# Fitting a minibinder to molybdopterin synthase

A protein surface that mixes aromatic rings with polar groups poses a double problem: a binder must shield the rings from water while supplying partners for the hydrogen-bonding groups it buries. The catalytic subunit of bacterial molybdopterin synthase presents such a site, approached here by an 81-residue minibinder. Every structure and every effect on binding comes from computation, not from experiment.

Target sequence: MKSDQAAAKPKKKNLIDGPITAAKMATLVEKHQPKTGIGAHSLFMGQVRADEVDGVKVTSITYSAYNALAEKTILEIREEAFVKFDLSCLHVYHSVGEVKVGEMSLLVMVSSAHRAPCFPSLEWIVEACKERLPIWKQENLEDGSHRWIGDKPAF

Starting binder: GESSKKYKVEAKAVTEDGRLYLGVKVRYKEGDKEKERIINVKLNTKAKLEEEDIKEIVEAILKQAGIKDVKIKKLKIKLKQ

Computed backbone of the complex, before any changes:
Amino acid sequence: MKSDQAAAKPKKKNLIDGPITAAKMATLVEKHQPKTGIGAHSLFMGQVRADEVDGVKVTSITYSAYNALAEKTILEIREEAFVKFDLSCLHVYHSVGEVKVGEMSLLVMVSSAHRAPCFPSLEWIVEACKERLPIWKQENLEDGSHRWIGDKPAF
Amino acid sequence: GESSKKYKVEAKAVTEDGRLYLGVKVRYKEGDKEKERIINVKLNTKAKLEEEDIKEIVEAILKQAGIKDVKIKKLKIKLKQ
């Protein structure tokens, strides 16, 4: 029987509105249980830290993306990862919008038949995401102020 | 938005080491005084961005900064590679 669900699914969006929840992670893991050729999973979760800026704590980060390019870049990273490593599955999710301190903004899950490729591929994919995704950030501070994360162009 | 208010927007994009540094300068008048707001963001990308891409990002930034539903009279983009 053809899987109508796989064929009818809308194009997967890797950008997620708001924080990535523990429930989403759990659902993703359960979804892979029927794939009995998989013997290993690796997961990375990026969490928002309570950093301080000039003595004032960050309370959340608002993430924004150039959506079309971000989605295209994640597909490119996926294609490269499958060429470099012997993988079964790869999922990448990054938050857009507000993510509070303690909440997660990045989830990467890699699956393979055996554990050996699962470790180095996770590291490679996470680094590729951090280096290549066209995402910008605004830090929101406990005093109600904010700052954009950027530098350069002095007008 | 208020259509009588005019915004002059200038954007400068600098690409360095796989990063795009994008500055957005917004000028407008309040009474007889000229006001200015500068927003600097950094994003990573190895893709070559064209001016239309930069324009879309600038418009998203302006909307996020609360400069929405207003007439943008002039948008000037400077690319530095």

Binder strand 3 hydrogen-bonds to the backbone of target I149 and lies against target P134, W136 and W148. Binder helix 1 covers target Y66 and W136, while strands 1 and 2 meet the target's C-terminal tail, which ends at F155.

Each round alters the working design, the best sequence so far. Below, residues belong to the binder unless labelled as the target's.

## The surface around target W136 and Y66

In round 1, predicted affinity after E10N, L22Y and L43R is greatly reduced. L43, on strand 3, normally rests against target P134, I135 and W136, and burying an arginine's charge there is plausibly costly. The variant has no reliable modelled placement, however, and the substitutions on strands 1 and 2 may share the blame.

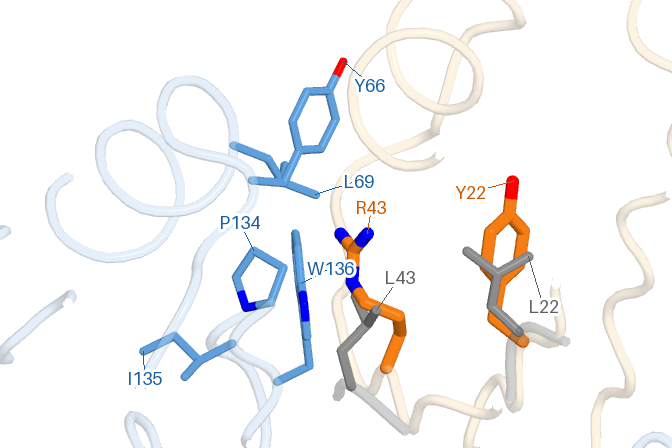
L43R and L22Y, laid onto the earlier pose near target P134, I135 and W136, with old side chains gray, new ones orange and target residues blue. These views use one predicted model apiece and draw its polar contacts as dashes; the text goes by what most predictions agree on, which may be fewer bonds.

With V14I and A60Q in round 2, affinity is expected to increase. On strand 1, the larger I14 reaches target P153, where valine had no steady contact. On helix 1, Q60 keeps alanine's contact with target W136 and adds a hydrogen bond to the backbone of target A65. Either gain could outweigh L43's lost contact with target I135. Both substitutions enter the working design.

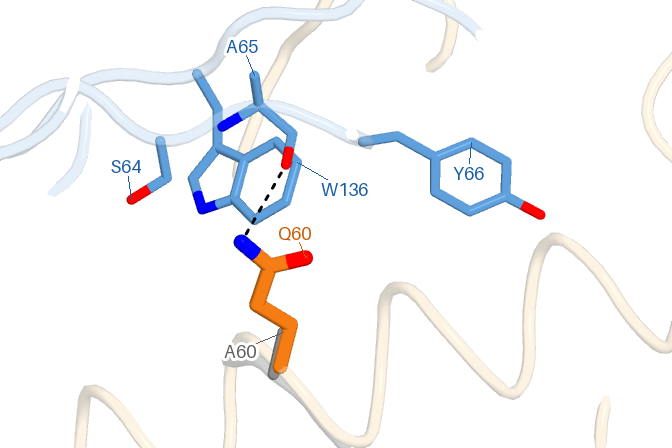
A60Q beside target S64, A65, Y66 and W136.

The modelled interaction of the round 3 variant, E10R with D53N, loses much strength against the working design. On helix 1, N53 preserves the hydrogen bond to target Y66, but on strand 1, R10 nearly loses contact with target F155. That loss may matter, as may the removal of two negative charges.

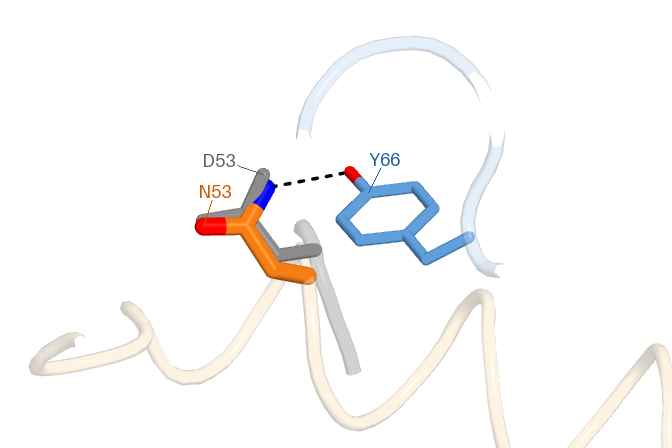
D53N beside target Y66.

## The target's tail and the binder's helix

If we introduce K12L and Q60A in round 4, the prediction is much looser binding. Position 12, on strand 1, stays against target F155 but trades target P153 for A154. Alanine at 60 still touches target W136 but gives up the hydrogen bond to target A65, a likely part of the cost.

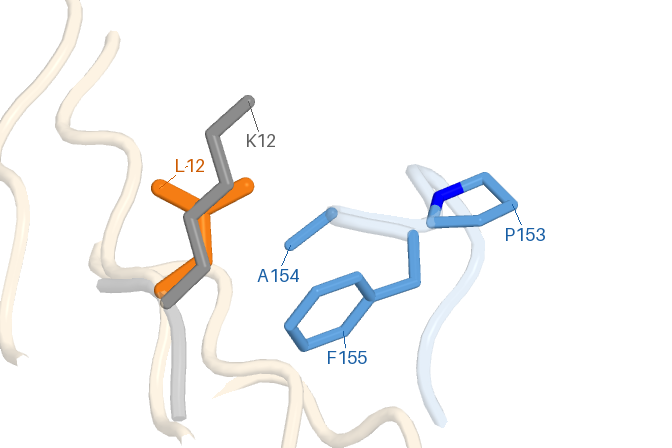
K12L beside target P153, A154 and F155.

Round 5 changes the binder by L22Y, E56P and Q60M, and severe impairment of predicted binding follows. E56 and Q60 normally hydrogen-bond to target Y66 and A65, respectively. Neither replacement is suited to that job, and proline may also distort helix 1. No dependable pose emerges to check these explanations.

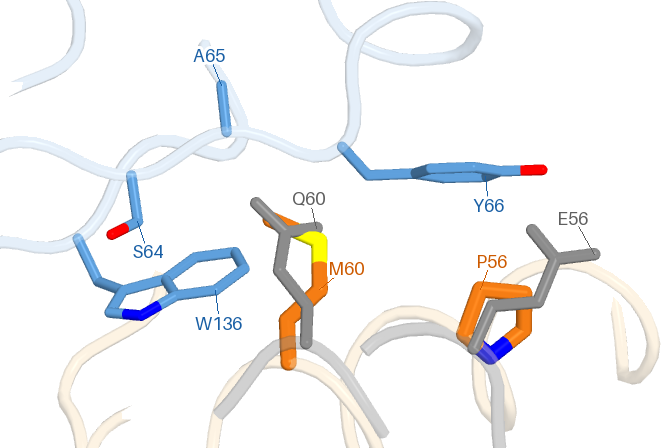
Q60M and E56P with target A65, Y66 and W136.

Benchmarked against the working design, round 6's Y21V and L43N variant ranks far lower for predicted binding. On strand 2, position 21 leaves target K152 for W148, P153 and A154, while N43 keeps target W136 but loses P134. The binder shifts, taking I39 and V41 off target W148. As with arginine, a polar side chain at 43 may suit this nonpolar patch poorly.

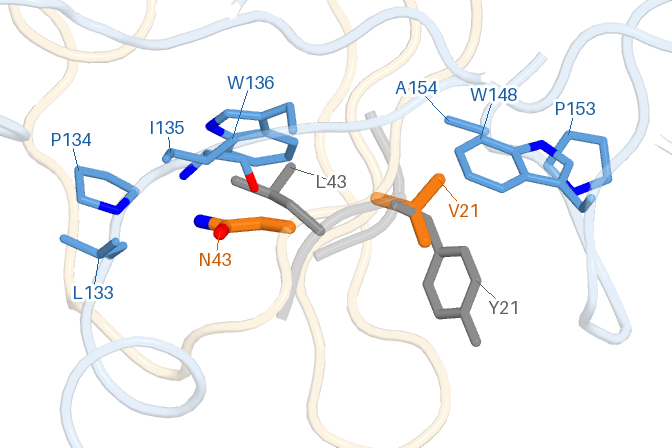
Y21V and L43N near target P134, W136, W148 and P153, with the old binder laid onto the new pose.

In round 7, computed affinity after K12Y, Q60T and I61S is sharply reduced. The shorter side chains at 60 and 61 no longer cover target W136; in a shifted pose, T60 meets target Y66 and S61 only grazes it. Y12 has no steady hold on the target's tail. Both regions lose contacts, so either could be responsible.

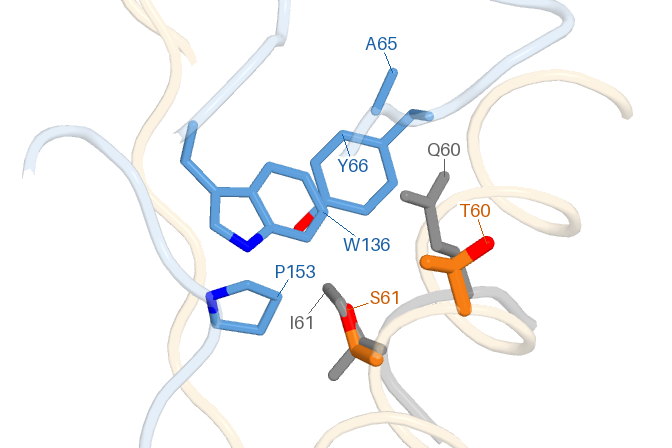
Q60T and I61S near target A65, Y66 and W136, with the old binder laid onto the new pose.

Given E16D, K25Y and I38L in round 8, affinity is predicted to fall steeply. These substitutions, one per strand, all keep their partners: D16 forms the salt bridge to target K152, and Y25 and L38 touch target F155. Elsewhere, K42 loses packing against target I149, L43 against target P134 and K46 against target R132, suggesting a less exact overall fit.

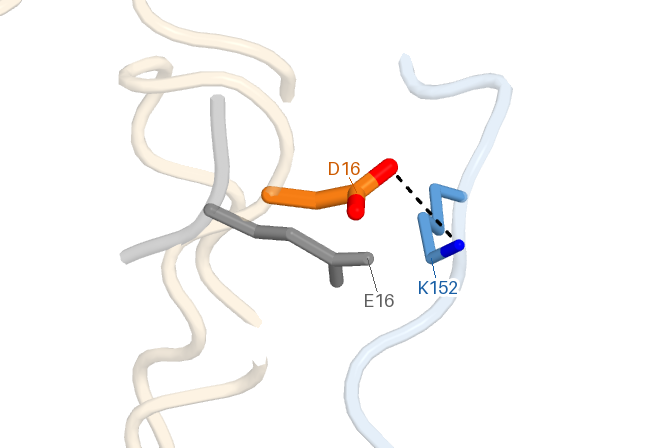
E16D beside target K152.

## The target's strands and their neighbours

The predicted interaction of the round 9 variant, E10T, L22V and Q64M, loses strength. The two strand positions keep similar contacts. On helix 1, however, Q64 hydrogen-bonds to target S64 and W136, whereas methionine merely brushes target T62, S64 and W148. Losing the amide is a reasonable explanation, and the bond from E56 to target Y66 disappears too.

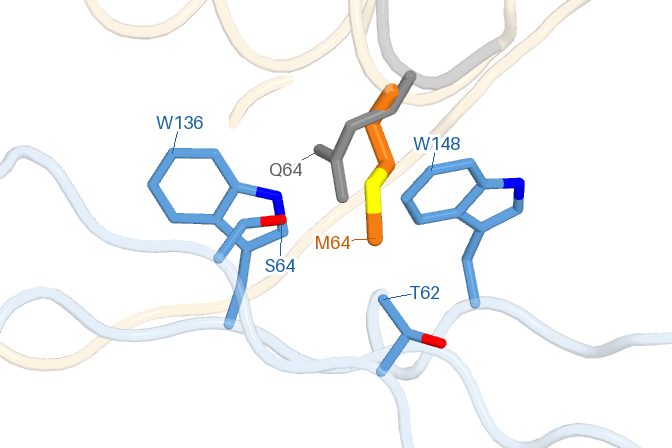
Q64M among target T62, S64, W136 and W148.

If we introduce L43I, E50G and D69L in round 10, we see tighter predicted binding. Isoleucine keeps position 43 hydrophobic and still meets target P134 and W136. Binder loop positions 50 and 69 have no steady target contact before or after, so the contacts do not explain the gain. All three substitutions join the working design.

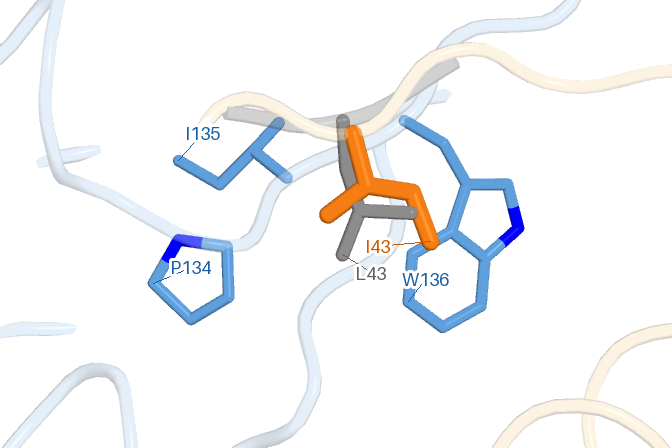
L43I beside target P134, I135 and W136.

Round 11 brings K25R, I39T and N40Y, and modelled binding is impaired. R25 stays against target F155. On strand 3, Y40 lies along target G150 through A154, a stretch that asparagine mostly skimmed. T39 still meets target W148 but offers it less nonpolar surface, which may outweigh the added contacts.

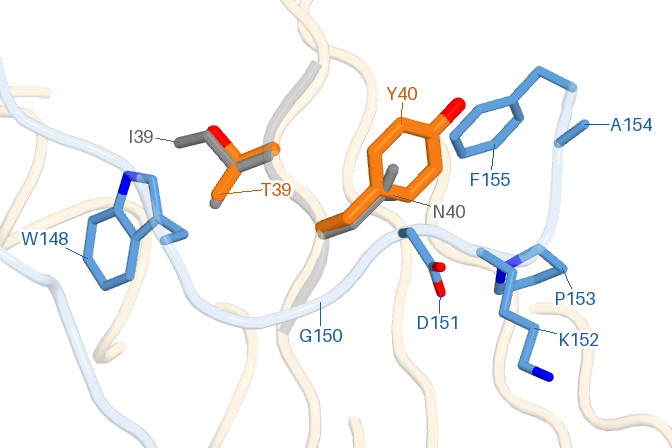
N40Y and I39T beside target W148 and G150 through F155.

Compared with the working design, round 12's E10D, L22K and E56F variant ranks far lower in predicted binding. Phenylalanine cannot reproduce the hydrogen bond from E56 to target Y66, aspartate shortens the reach toward target F155, and lysine puts a charge at a formerly hydrophobic strand position. The variant's placement is uncertain, so these remain possibilities.

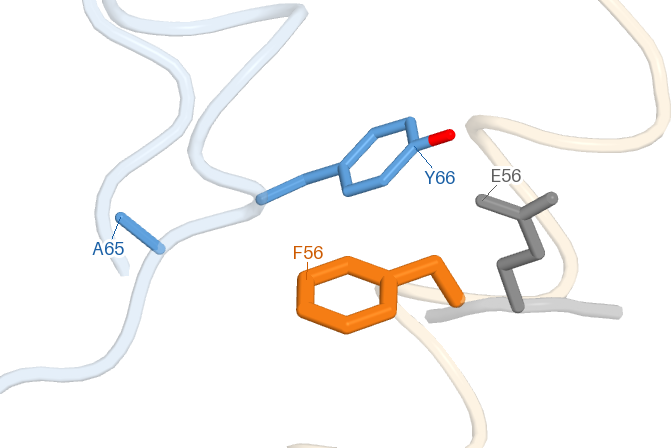
E56F with target A65 and Y66.

## The binder's loop and the edges of the site

In round 13, expected affinity after I14V, T45I and A47L is much reduced. In the loop after strand 3, I45 settles against target P134, but L47 loses the contact that alanine made with target L69. V14 also gives up target P153. A larger side chain, as at 47, need not make more contact.

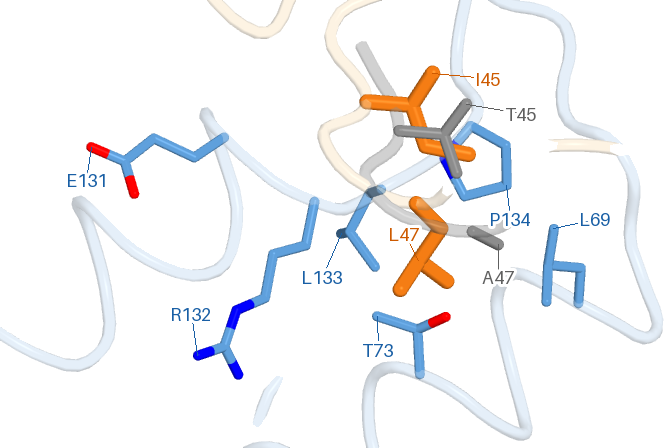
T45I and A47L near target L69, E131, R132 and P134.

With G1S, K25R and E34D in round 14, computed affinity stays about level. Positions 1 and 34 have no steady target partner. On strand 2, R25 lies against target F155 as lysine does, probably because both offer a long aliphatic stem. The working design is kept.

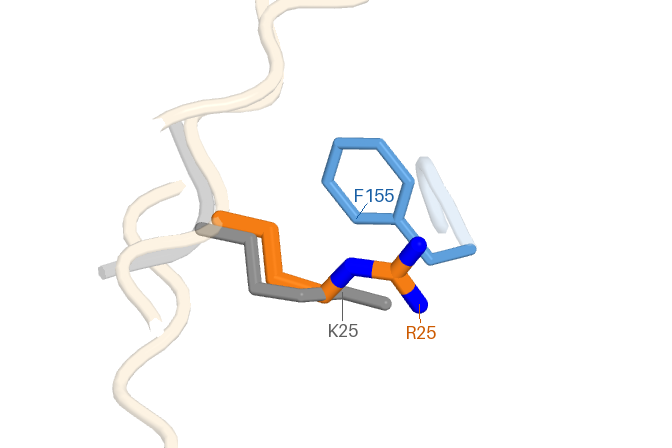
K25R beside target F155.

The modelled interaction of the round 15 variant, L22F with I39M, weakens greatly. M39 retains target W148, and F22 only grazes the tail, while I14 moves from target P153 to A154. Because position 22 has so little direct contact, its added bulk may act through the binder's own packing, although methionine's flexibility could also contribute.

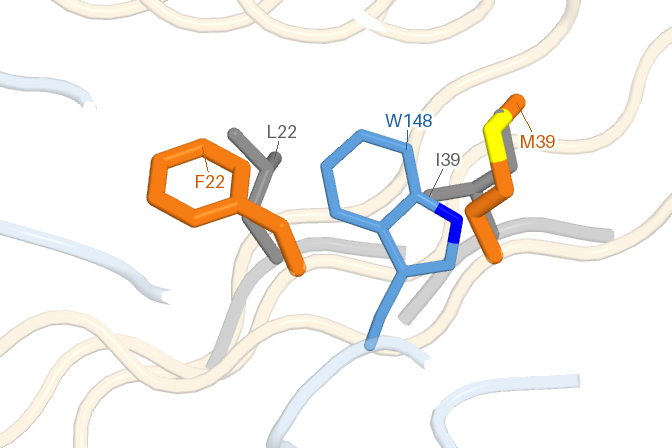
I39M and L22F with target W148.

If we introduce K25R and K46R in round 16, predicted binding holds roughly steady. R25 again meets target F155. In the loop, R46 turns a glancing contact into a salt bridge with target E131, but also approaches the positive charge of target R132. Attraction and repulsion may cancel, and neither substitution is carried forward.

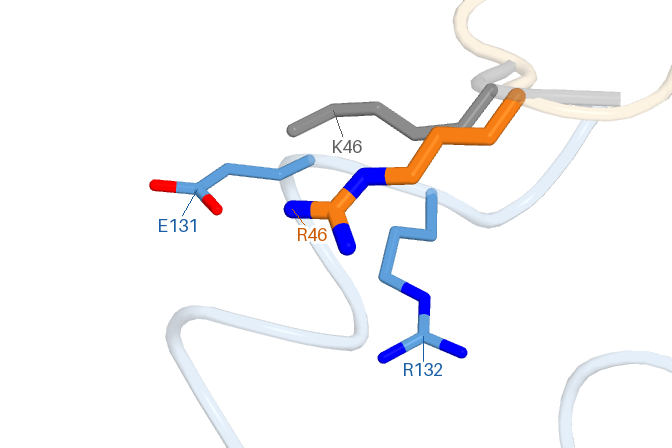
K46R beside target E131 and R132.

## The aromatic centre

Round 17 changes the binder by Y21N, V41M and D53W, and predicted binding is heavily impaired. On strand 3, M41 still spans target W136 and W148. W53 touches target Y66 and L69 but loses the hydrogen bond to the tyrosine, and A47 loses target L69. N21 retains only faint contact with the tail. The added bulk apparently fails to compensate.

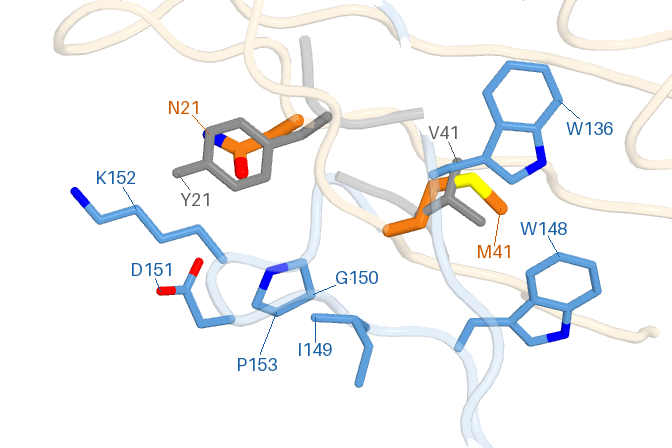
V41M and Y21N near target W136, W148, D151 and K152.

Against the working design, round 18's V24L and Q60I variant ranks lower for computed binding. Position 24, on strand 2, only skims target F155 in either form. I60 touches target Y66 and W136 but cannot hydrogen-bond to target A65. Alanine, methionine, threonine and isoleucine all appear in losing variants here, which supports a role for glutamine's long polar side chain, though none is tested alone.

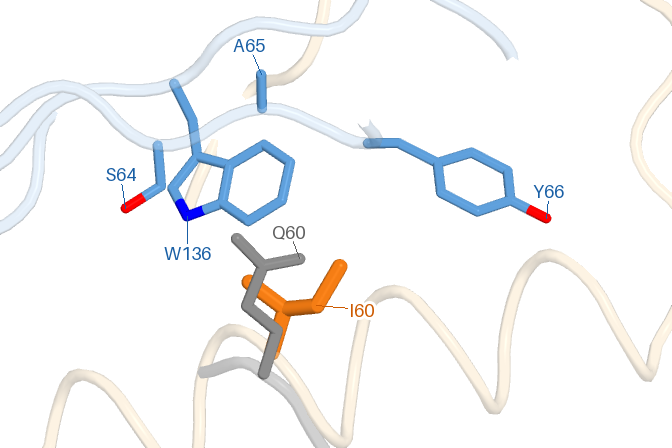
Q60I beside target S64, A65, Y66 and W136.

## The whole interface

The best design overall comes from round 10 and carries V14I, L43I, E50G, A60Q and D69L. It is predicted to bind better than the start, with a confidently modelled interface.

Final binder: GESSKKYKVEAKAITEDGRLYLGVKVRYKEGDKEKERIINVKINTKAKLGEEDIKEIVEQILKQAGIKLVKIKKLKIKLKQ

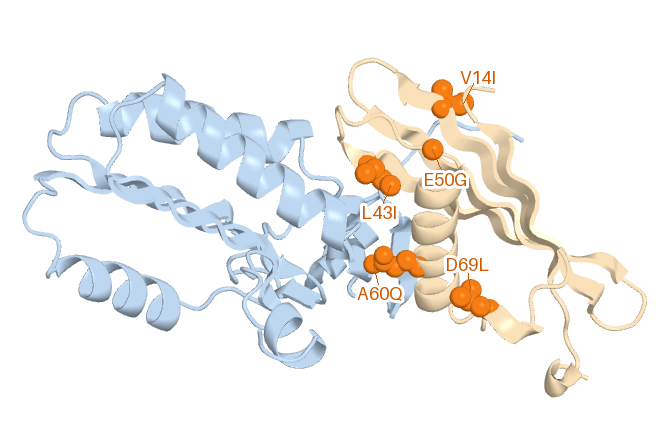
The final complex, with the target pale blue, the binder pale orange and side chains that differ from the start as orange spheres.

The predictions favor aliphatic side chains over target P134, W136 and W148, supplied by I39, V41, I43, I57 and I61. Around them, they favor polar groups that reach specific partners: D53 and E56 for target Y66, Q60 for the backbone of target A65, and Q64 for target S64 and W136. Strand 3 is further anchored by the K42 backbone at target I149 and by N44 at target K130.

At the edges, the favored design places I14 against target P153, E16 opposite target K152 and a small A47 beside target L69. E10, K12, K25 and I38 surround target F155, with arginine apparently tolerated at 25.

Because the substitutions come in groups, individual preferences remain inferences. The predictions argue against polar residues in the hydrophobic centre, replacing L22, and trading the helix's hydrogen bonds for bulk. New contacts with target A154 repeatedly accompany weaker predicted binding, so the safer course is to preserve the central packing and its surrounding hydrogen bonds before seeking more contact along the tail.